# Nanobody variants against RQC P-site tRNA stabilizing factor

An arginine on a loop of the target, RQC P-site tRNA stabilizing factor, lies against a tyrosine and a tryptophan of the starting nanobody and pairs with one of its aspartates. Around it, the site offers a phenylalanine, several more basic side chains and the face of a helix. The structures and outcomes here are computed: a prediction, not an experiment, settles each ranking.

Target sequence: MRIDKFLKNSRIIKRRTVAKEACEQGRVLVNGKIAKPGTLVNVGDIIEINFGTRTMKIEVLQLLEHVTKDNAHNMYNII

Starting nanobody: DVQLVESGGGLVQAGGSLRLSCAASGFIINVLIEYWGRQAPGKGREWVSDILTDTGRVYYASSVKGRFTISRDNAKNTLYLQMNNLKPEDTALYYCVKLYFSGGEFGEVWGQGTQVTVSS

Computed backbone of the complex, before any changes:
């Protein structure tokens, strides 16, 4: 799954255009490497999202194509 | 400019409770995360808790999990931190932050903080 879609589906960054911009600004790392919007992520990958003074570190648990507000959080675990 | 104003800090004995509030003076478009941080004297800033505005999901630093509760009142545009079973190591300046995306840019708004002092 593309990282920009993952961020959108997990609702960490709900809007895909915002998720793409976060990647383009170098704010998103996948397994320690700066991600492009099209970088593929898999279960077990470690994602870091730099929101400025808050950096969120997550482990990918599931790759859900269709999500609700209530189940989106099942896609990751904050570490 | 939108301002964040924290309140509810003070002096409390260990084991006590405090409820912090963070009121916003206006509306910020497209807020992604609201969080509480703290800074103890002579130490760096520490993330305490956040809430993702879209889902309402909450997360806690391990040092406060089970003792602190973050919440939000959307009608009052106010973020809260309920702090129970306070310890001397919780002594810090507590501040709230809103992280947003607007005009193609990521930004943040900071409060000035409210002092929490926990005596033994």
């Amino acid at each position: 799954m593309r990282i920009d879609k993952f961020l959108k589906n997990s609702r960490i960054i709900k809007r895909r255009t915002v998720a793409k911009e976060a990647c383009e600004q170098g704010r998103v790392l996948v397994n320690g490497k700066i991600a492009k919007p099209g970088t593929l992520v898999n279960v077990g990958d470690i994602i870091e999202i730099n929101f400025g003074t808050r950096t969120m570190k997550i482990e990918v648990l599931q790759l859900l194509e269709h999500v609700t507000k209530d189940n989106a959080h099942n896609m990751y675990n904050i570490i | 400019d939108v301002q964040l104003v924290e309140s509810g800090g003070g002096l409390v004995q260990a084991g006590g409770s405090l409820r912090l509030s963070c009121a916003a003076s206006g509306f910020i478009i497209n807020v992604l995360i609201e969080y509480w941080g703290r800074q103890a004297p002579g130490k760096g800033r520490e993330w305490v808790s956040d809430i993702l505005t879209d889902t309402g999901r909450v997360y806690y630093a391990s040092s406060v999990k089970g003792r602190f509760t973050i919440s939000r009142d959307n009608a009052k545009n106010t973020l809260y931190l309920q702090m129970n079973n306070l310890k001397p190591e919780d002594t810090a300046l507590y501040y709230c932050v809103k992280l947003y995306f607007s005009g193609g840019e990521f930004g943040e708004v900071w409060g000035q903080g409210t002092q929490v002092t926990v005596s033994s």

Residues are numbered sequentially along each chain, not by an antibody scheme. Each trial mutates the baseline, the best design so far, and is compared with it.

## Trial 1: G104S

Gly104 in the binder's CDR3 only grazes the target's Glu21 and Gln25. With serine there, the design ranks about the same, and the baseline stays. Ser104 makes a backbone hydrogen bond to Gln25 and binder Glu108 gains one to target Thr53, while binder Leu32 leaves target Phe51. These small changes may offset each other.

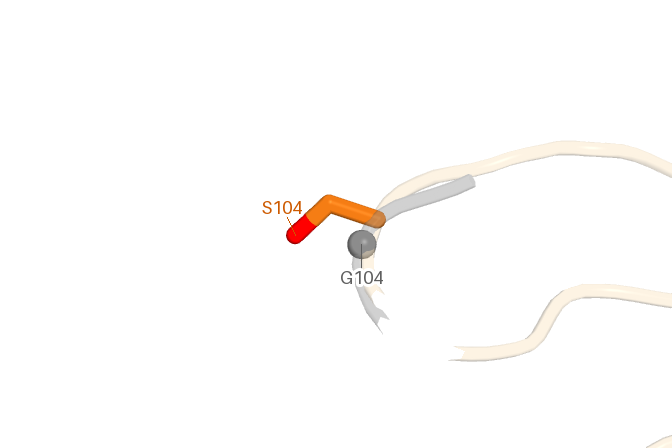
G104S, with the old residue in gray and the new in orange; target residues, blue in close-ups, are too distant to be drawn here. In every panel, a dashed line is a polar contact in that particular model; the discussion ignores those that don't recur across predictions.

## Trial 2: N30E

Asn30 in CDR1 sits at the edge of the target's Arg15 and Val18. The glutamate variant ranks far better and becomes the baseline. Glu30 forms a salt bridge with Arg15, probably because it supplies both the reach and the negative charge that asparagine lacks. The binder's Leu52 and Asp54 also gain packing on target Met56 and Arg11, respectively.

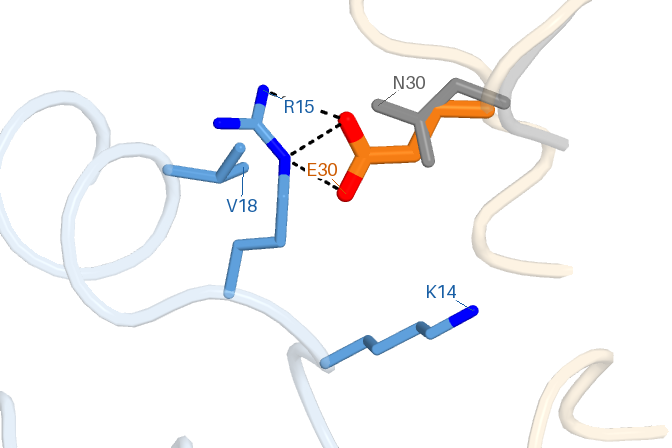
N30E beside target Lys14, Arg15 and Val18.

## Trial 3: R57Q

Arg57 in CDR2 rests against target His73. Glutamine leaves the ranking essentially level and is not kept. Gln57 retains the packing and adds a hydrogen bond to His73, while binder Leu52 loses contact with target Ile12. The positive charge seems dispensable in this baseline.

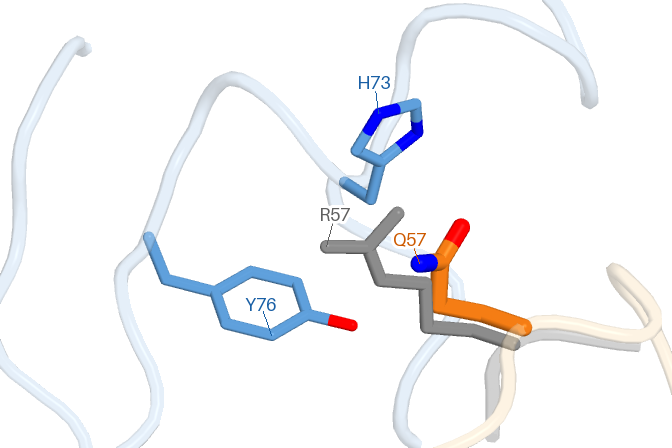
R57Q with target His73 and Tyr76.

## Trial 4: D50S

Asp50 in CDR2 forms the salt bridge with the target's loop arginine, Arg54. Replacing it with serine ranks worse. Ser50 has no stable target contact, and binder Tyr59 loses its hydrogen bond to target Tyr76. Binder Arg57 gains contacts with target His73, Tyr76 and Ile78, but these apparently cannot make up for the missing charge pair.

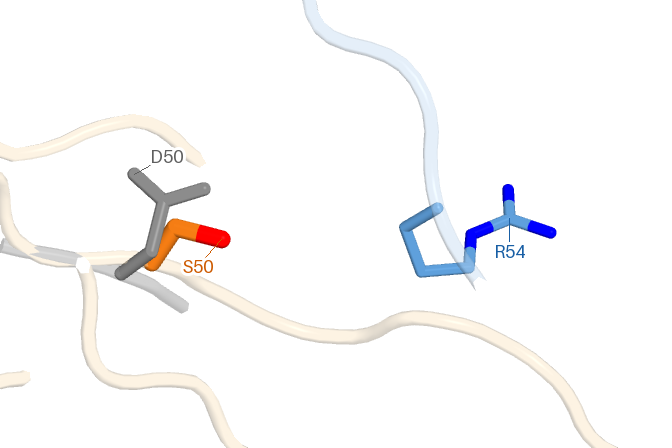
D50S next to target Arg54.

## Trial 5: D50S/E108R

The serine substitution at Asp50, the partner of target Arg54, is combined with arginine in place of CDR3's Glu108, which lies against target Thr53. The pair ranks far worse. The prediction cannot place this binder with confidence, so its contacts are unknown. Since D50S alone costs less, E108R appears to add harm, plausibly by bringing positive charge near Arg54.

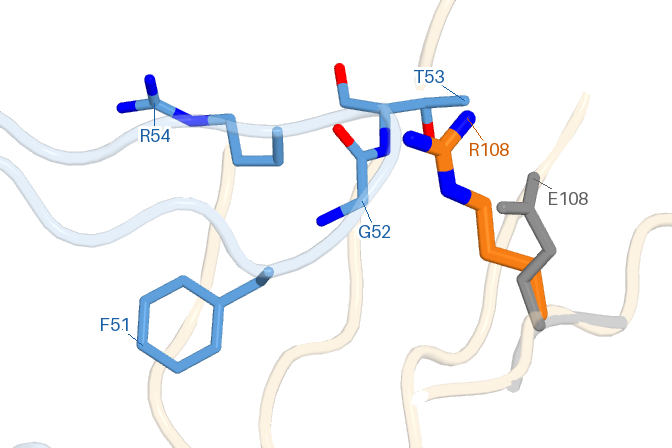
E108R, laid onto the baseline pose, with target Phe51, Gly52, Thr53 and Arg54.

## Trial 6: F101I

Phe101 in CDR3 covers Val18 and Glu21 on the target's helix. Isoleucine ranks far worse. Ile101 still reaches Val18 but not Glu21, and more distant contacts go too, including those of binder Leu52 with target Ile12 and Met56. Hydrophobicity alone seems insufficient here, as a short branched side chain cannot span the surface that a ring does.

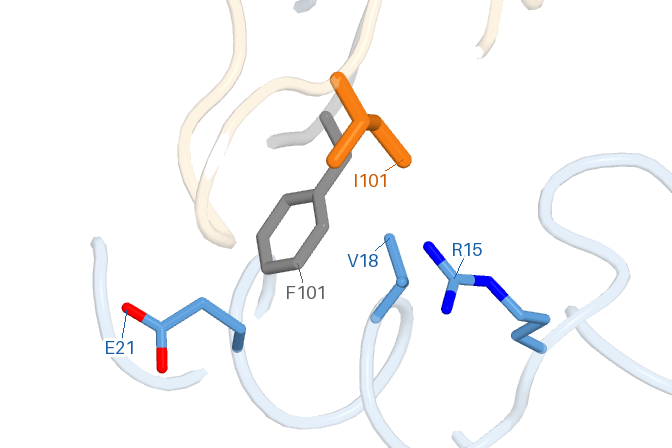
F101I facing target Arg15, Val18 and Glu21.

## Trial 7: L99K

Leu99 in CDR3 makes a nonpolar contact with target Phe51. The lysine variant ranks far worse and has no reliable docked arrangement. A likely cause is the cost of burying a positive charge beside Phe51, with target Arg54 also nearby.

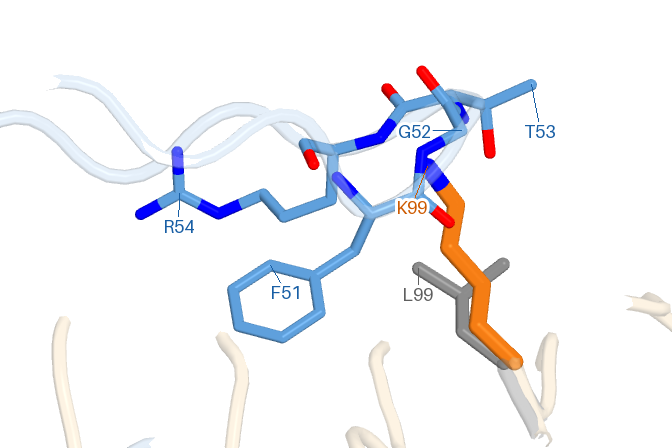
L99K, laid onto the baseline pose, near target Phe51, Gly52, Thr53 and Arg54.

## Trial 8: F101T

Threonine replaces binder Phe101, whose ring lies across target Val18 and Glu21. The result ranks far worse. Thr101 hardly reaches Val18, and binder Phe106 loses target Glu21 and Gln25 while gaining Phe51. Together with F101I, this suggests that the ring at 101 both covers the helix and helps position Phe106.

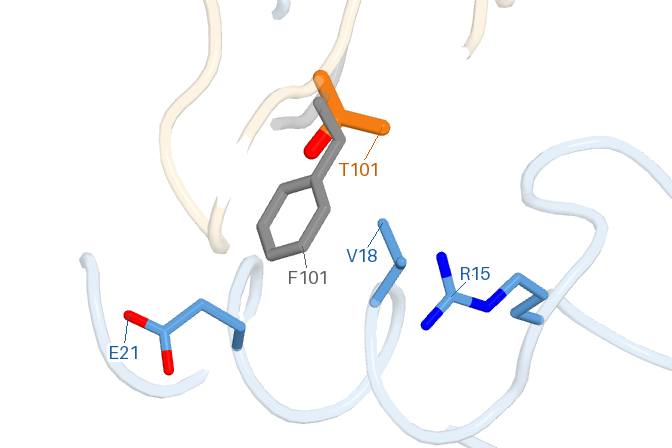
F101T with target Arg15, Val18 and Glu21.

## Trial 9: D54K

Asp54 in CDR2 nestles against target Arg11 and Lys14 and, in this baseline, forms salt bridges with Arg11 and Lys69. With lysine, the design ranks far worse. No trustworthy pose emerges, but the chemistry suggests a cause: the mutation removes the acid those bridges need and puts a cation among basic side chains.

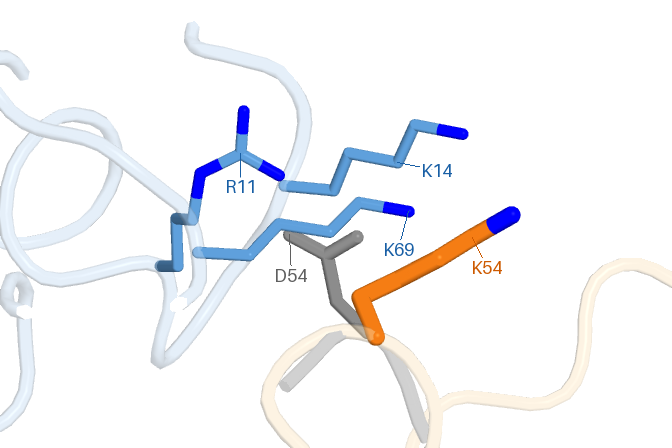
D54K, laid onto the baseline pose, among target Arg11, Lys14 and Lys69.

## Trial 10: D54R

Arginine takes the place of binder Asp54, the partner of target Arg11 and Lys69. This variant also ranks far worse, and its placement is uncertain. Arginine offers more hydrogen bond donors than lysine but has the same charge, so repulsion is the simplest reading of both results.

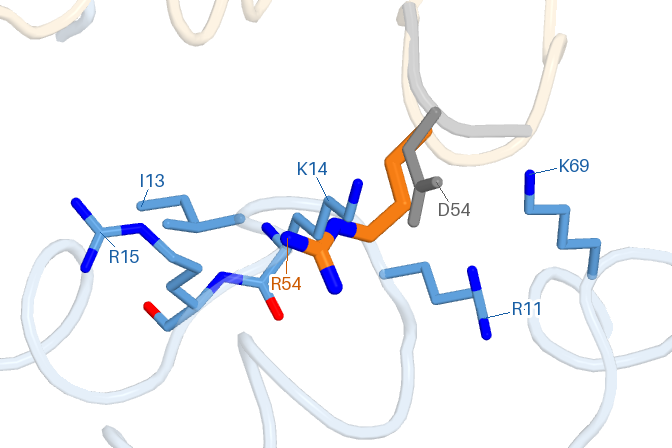
D54R, laid onto the baseline pose, with target Arg11, Lys14, Arg15 and Lys69.

## Trial 11: F106W

Phe106 in CDR3 fits against target Val18, Glu21, Ala22, Gln25 and Arg27. Enlarging it to tryptophan ranks far worse. Trp106 loses Gln25 but adds target Ile13 and Phe51 and a hydrogen bond to the Val18 backbone, so its own contacts do not explain the drop. The bigger ring may disturb the wider fit, since binder Leu32 and Leu52 come away from target Phe51 and Ile12.

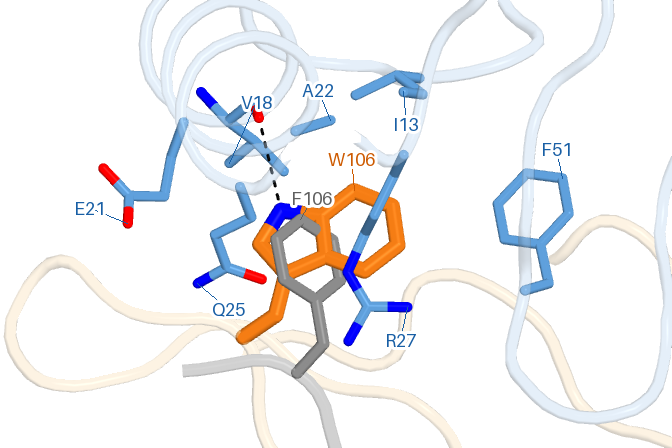
F106W amid target Ile13, Val18, Glu21, Ala22, Gln25, Arg27 and Phe51.

## Trial 12: T55E

Thr55 in CDR2 leans on target Arg11. Glutamate here ranks worse. Glu55 touches Arg11 without forming a salt bridge, and its neighbor Asp54 loses both its packing on Arg11 and its bridge to target Lys69. Even beside a basic patch, an extra acid can apparently cost more than it adds if it unsettles an existing pair.

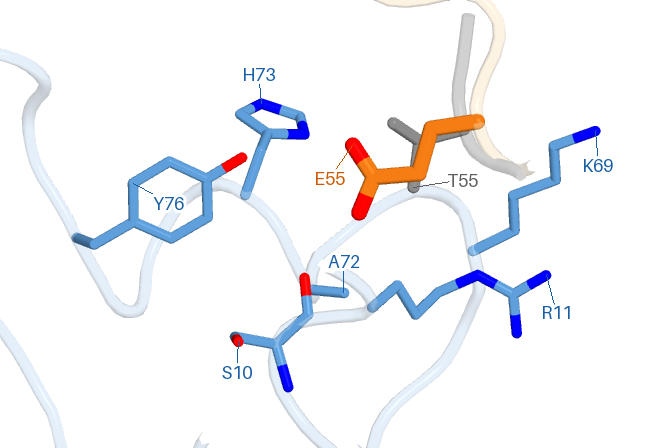
T55E near target Arg11, Lys69, His73 and Tyr76.

## Trial 13: D54N/L99G

Binder Asp54, set among target Arg11, Lys14 and Lys69, becomes a neutral amide, and Leu99, which touches target Phe51, loses its side chain. The double mutant ranks worse. Asn54 keeps only the packing on Lys14, and Gly99 scarcely meets Phe51. The lost salt bridges and the lost packing could each contribute, and this trial cannot separate them.

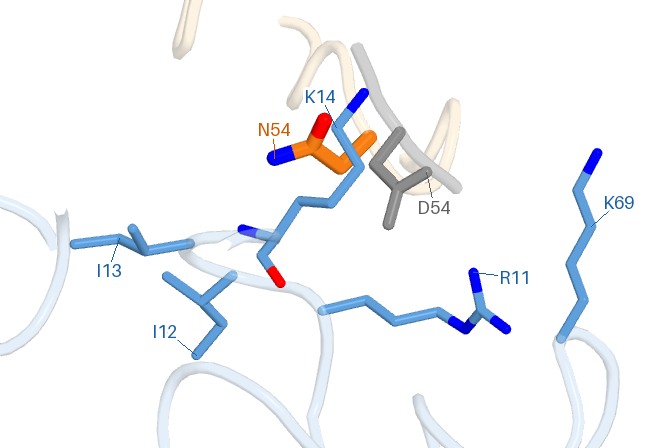
D54N with target Arg11, Lys14 and Lys69.

## Trial 14: D50N/D54G

Two CDR2 acids change together: Asp50, paired with target Arg54, and Asp54, paired with target Arg11 and Lys69. The design ranks far worse. Asn50 and Gly54 keep only glancing contact with those partners. Losing salt bridges at both places probably accounts for the drop, though glycine may also loosen the loop.

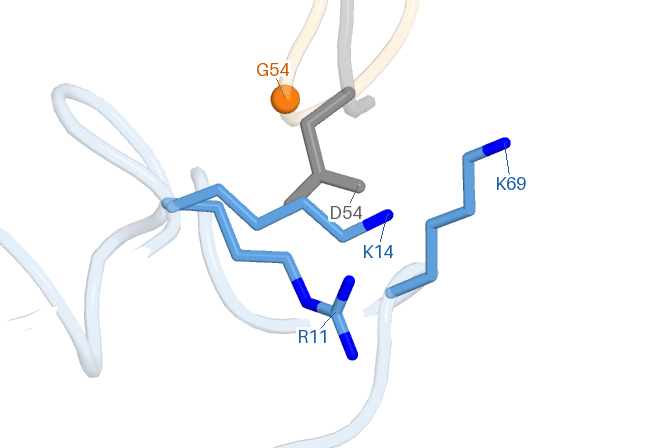
D54G beside target Arg11, Lys14 and Lys69.

## Trial 15: Y59T

Tyr59 in CDR2 hydrogen bonds to target Tyr76 and touches Ile78. Threonine ranks better and joins N30E in the baseline. Thr59 keeps the Ile78 contact but gives up the hydrogen bond. Binder Arg57 now settles against Tyr76 and Ile78 and hydrogen bonds to the backbone of target His73, so the smaller residue probably helps by making room for it.

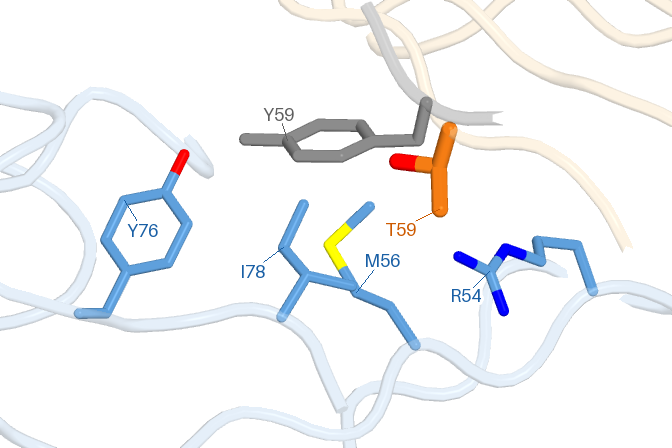
Y59T with target Arg54, Met56, Tyr76 and Ile78.

## Trial 16: L99A/G104R

In CDR3, alanine replaces Leu99, which contacts target Phe51, and arginine replaces Gly104, which brushes target Glu21 and Gln25. The combination ranks better, and both mutations are carried forward. Ala99 still touches Phe51, Arg104 makes a backbone hydrogen bond to Gln25, and binder Glu108 gains packing on target Gly52 and Thr53, plus a hydrogen bond to the latter.

CDR3 may sit more snugly as a result, but neither mutation is tested alone. Serine at 104 makes the same kind of backbone bond without improving the ranking, so that bond is unlikely to be the whole explanation.

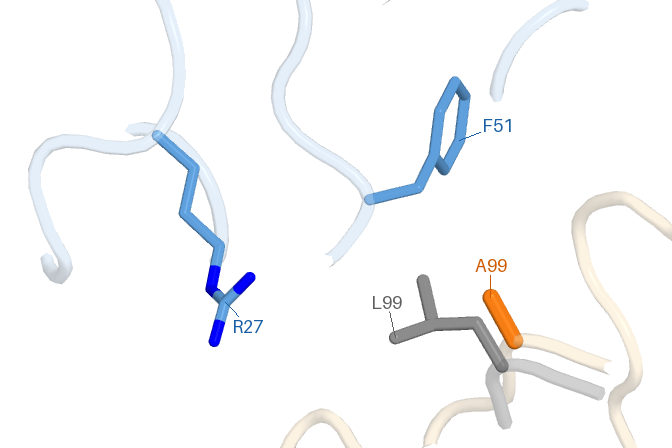
L99A near target Arg27 and Phe51.

## Trial 17: E30N

Binder Glu30, salt-bridged to target Arg15, reverts to asparagine. The reversion ranks far worse, so glutamate stays. Asn30 makes only marginal contact with Arg15, binder Tyr35 loses its hydrogen bond to target Thr53, and binder Phe106 slips off target Val18 and Glu21. This mirrors trial 2 in a different background and suggests that the bridge helps hold the whole pose.

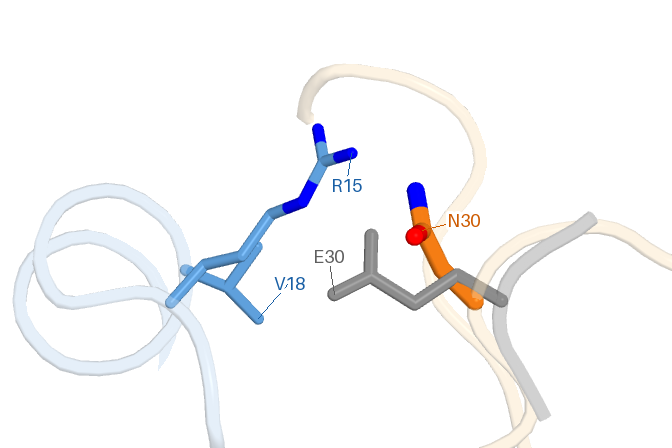
E30N facing target Arg15 and Val18.

## Trial 18: D54Y/F106D

Tyrosine replaces binder Asp54, which contacts target Arg11, Lys14 and Lys69, and aspartate replaces Phe106, which lies along the target's helix and against Arg27. Together they rank far worse, and the baseline stands. Tyr54 stays against Arg11 and Lys14 but trades the Arg11 salt bridge for a hydrogen bond. Asp106 holds no lasting contact, perhaps because it is small and shares the charge of target Glu21. Either mutation could drive the loss.

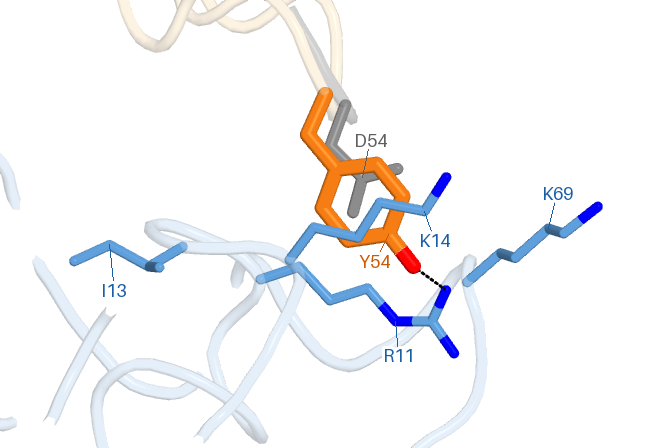
D54Y with target Arg11, Ile13, Lys14 and Lys69.

## The best design

The best design is the trial 16 variant, N30E/Y59T/L99A/G104R. It ranks far better than the start, and its interface is predicted with confidence.

Final sequence: DVQLVESGGGLVQAGGSLRLSCAASGFIIEVLIEYWGRQAPGKGREWVSDILTDTGRVTYASSVKGRFTISRDNAKNTLYLQMNNLKPEDTALYYCVKAYFSGREFGEVWGQGTQVTVSS

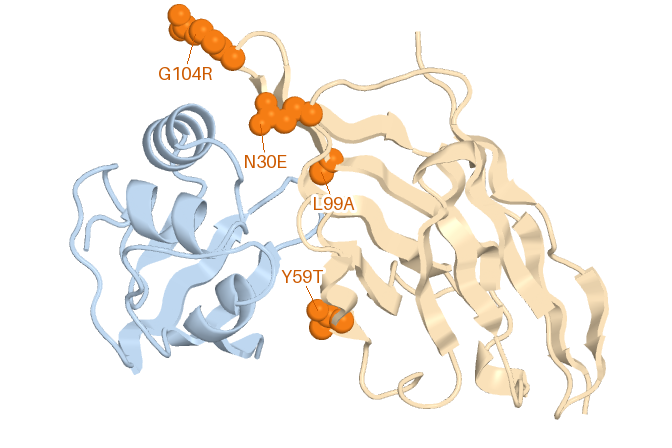
The final complex, with the target in pale blue, the binder in pale orange and the side chains that differ from the start as orange spheres.

## What this target wants from a binder

The predictions favor acids at three binder positions: Glu30 for target Arg15, Asp50 for target Arg54, and Asp54 for the target's cluster of Arg11, Lys14 and Lys69. Every variant that removes one ranks lower. Placement matters as well as charge, since another acid at 55 also ranks worse.

Against the target's helix, the predictions favor phenylalanine at both 101 and 106. Binder Tyr35 and Trp47 flank target Arg54, and binder Leu32 and Ile33 meet target Phe51, although no trial tests those four positions. Threonine is preferred to tyrosine at 59, apparently leaving space for Arg57. Position 99 accepts nonpolar leucine or alanine, with alanine tested only alongside Arg104.

For predicted binding, avoid positive charge at binder positions 54 and 99, and probably at 108. Avoid also small branched residues at 101 and tryptophan at 106, where a larger ring ranks far below phenylalanine despite touching more of the target.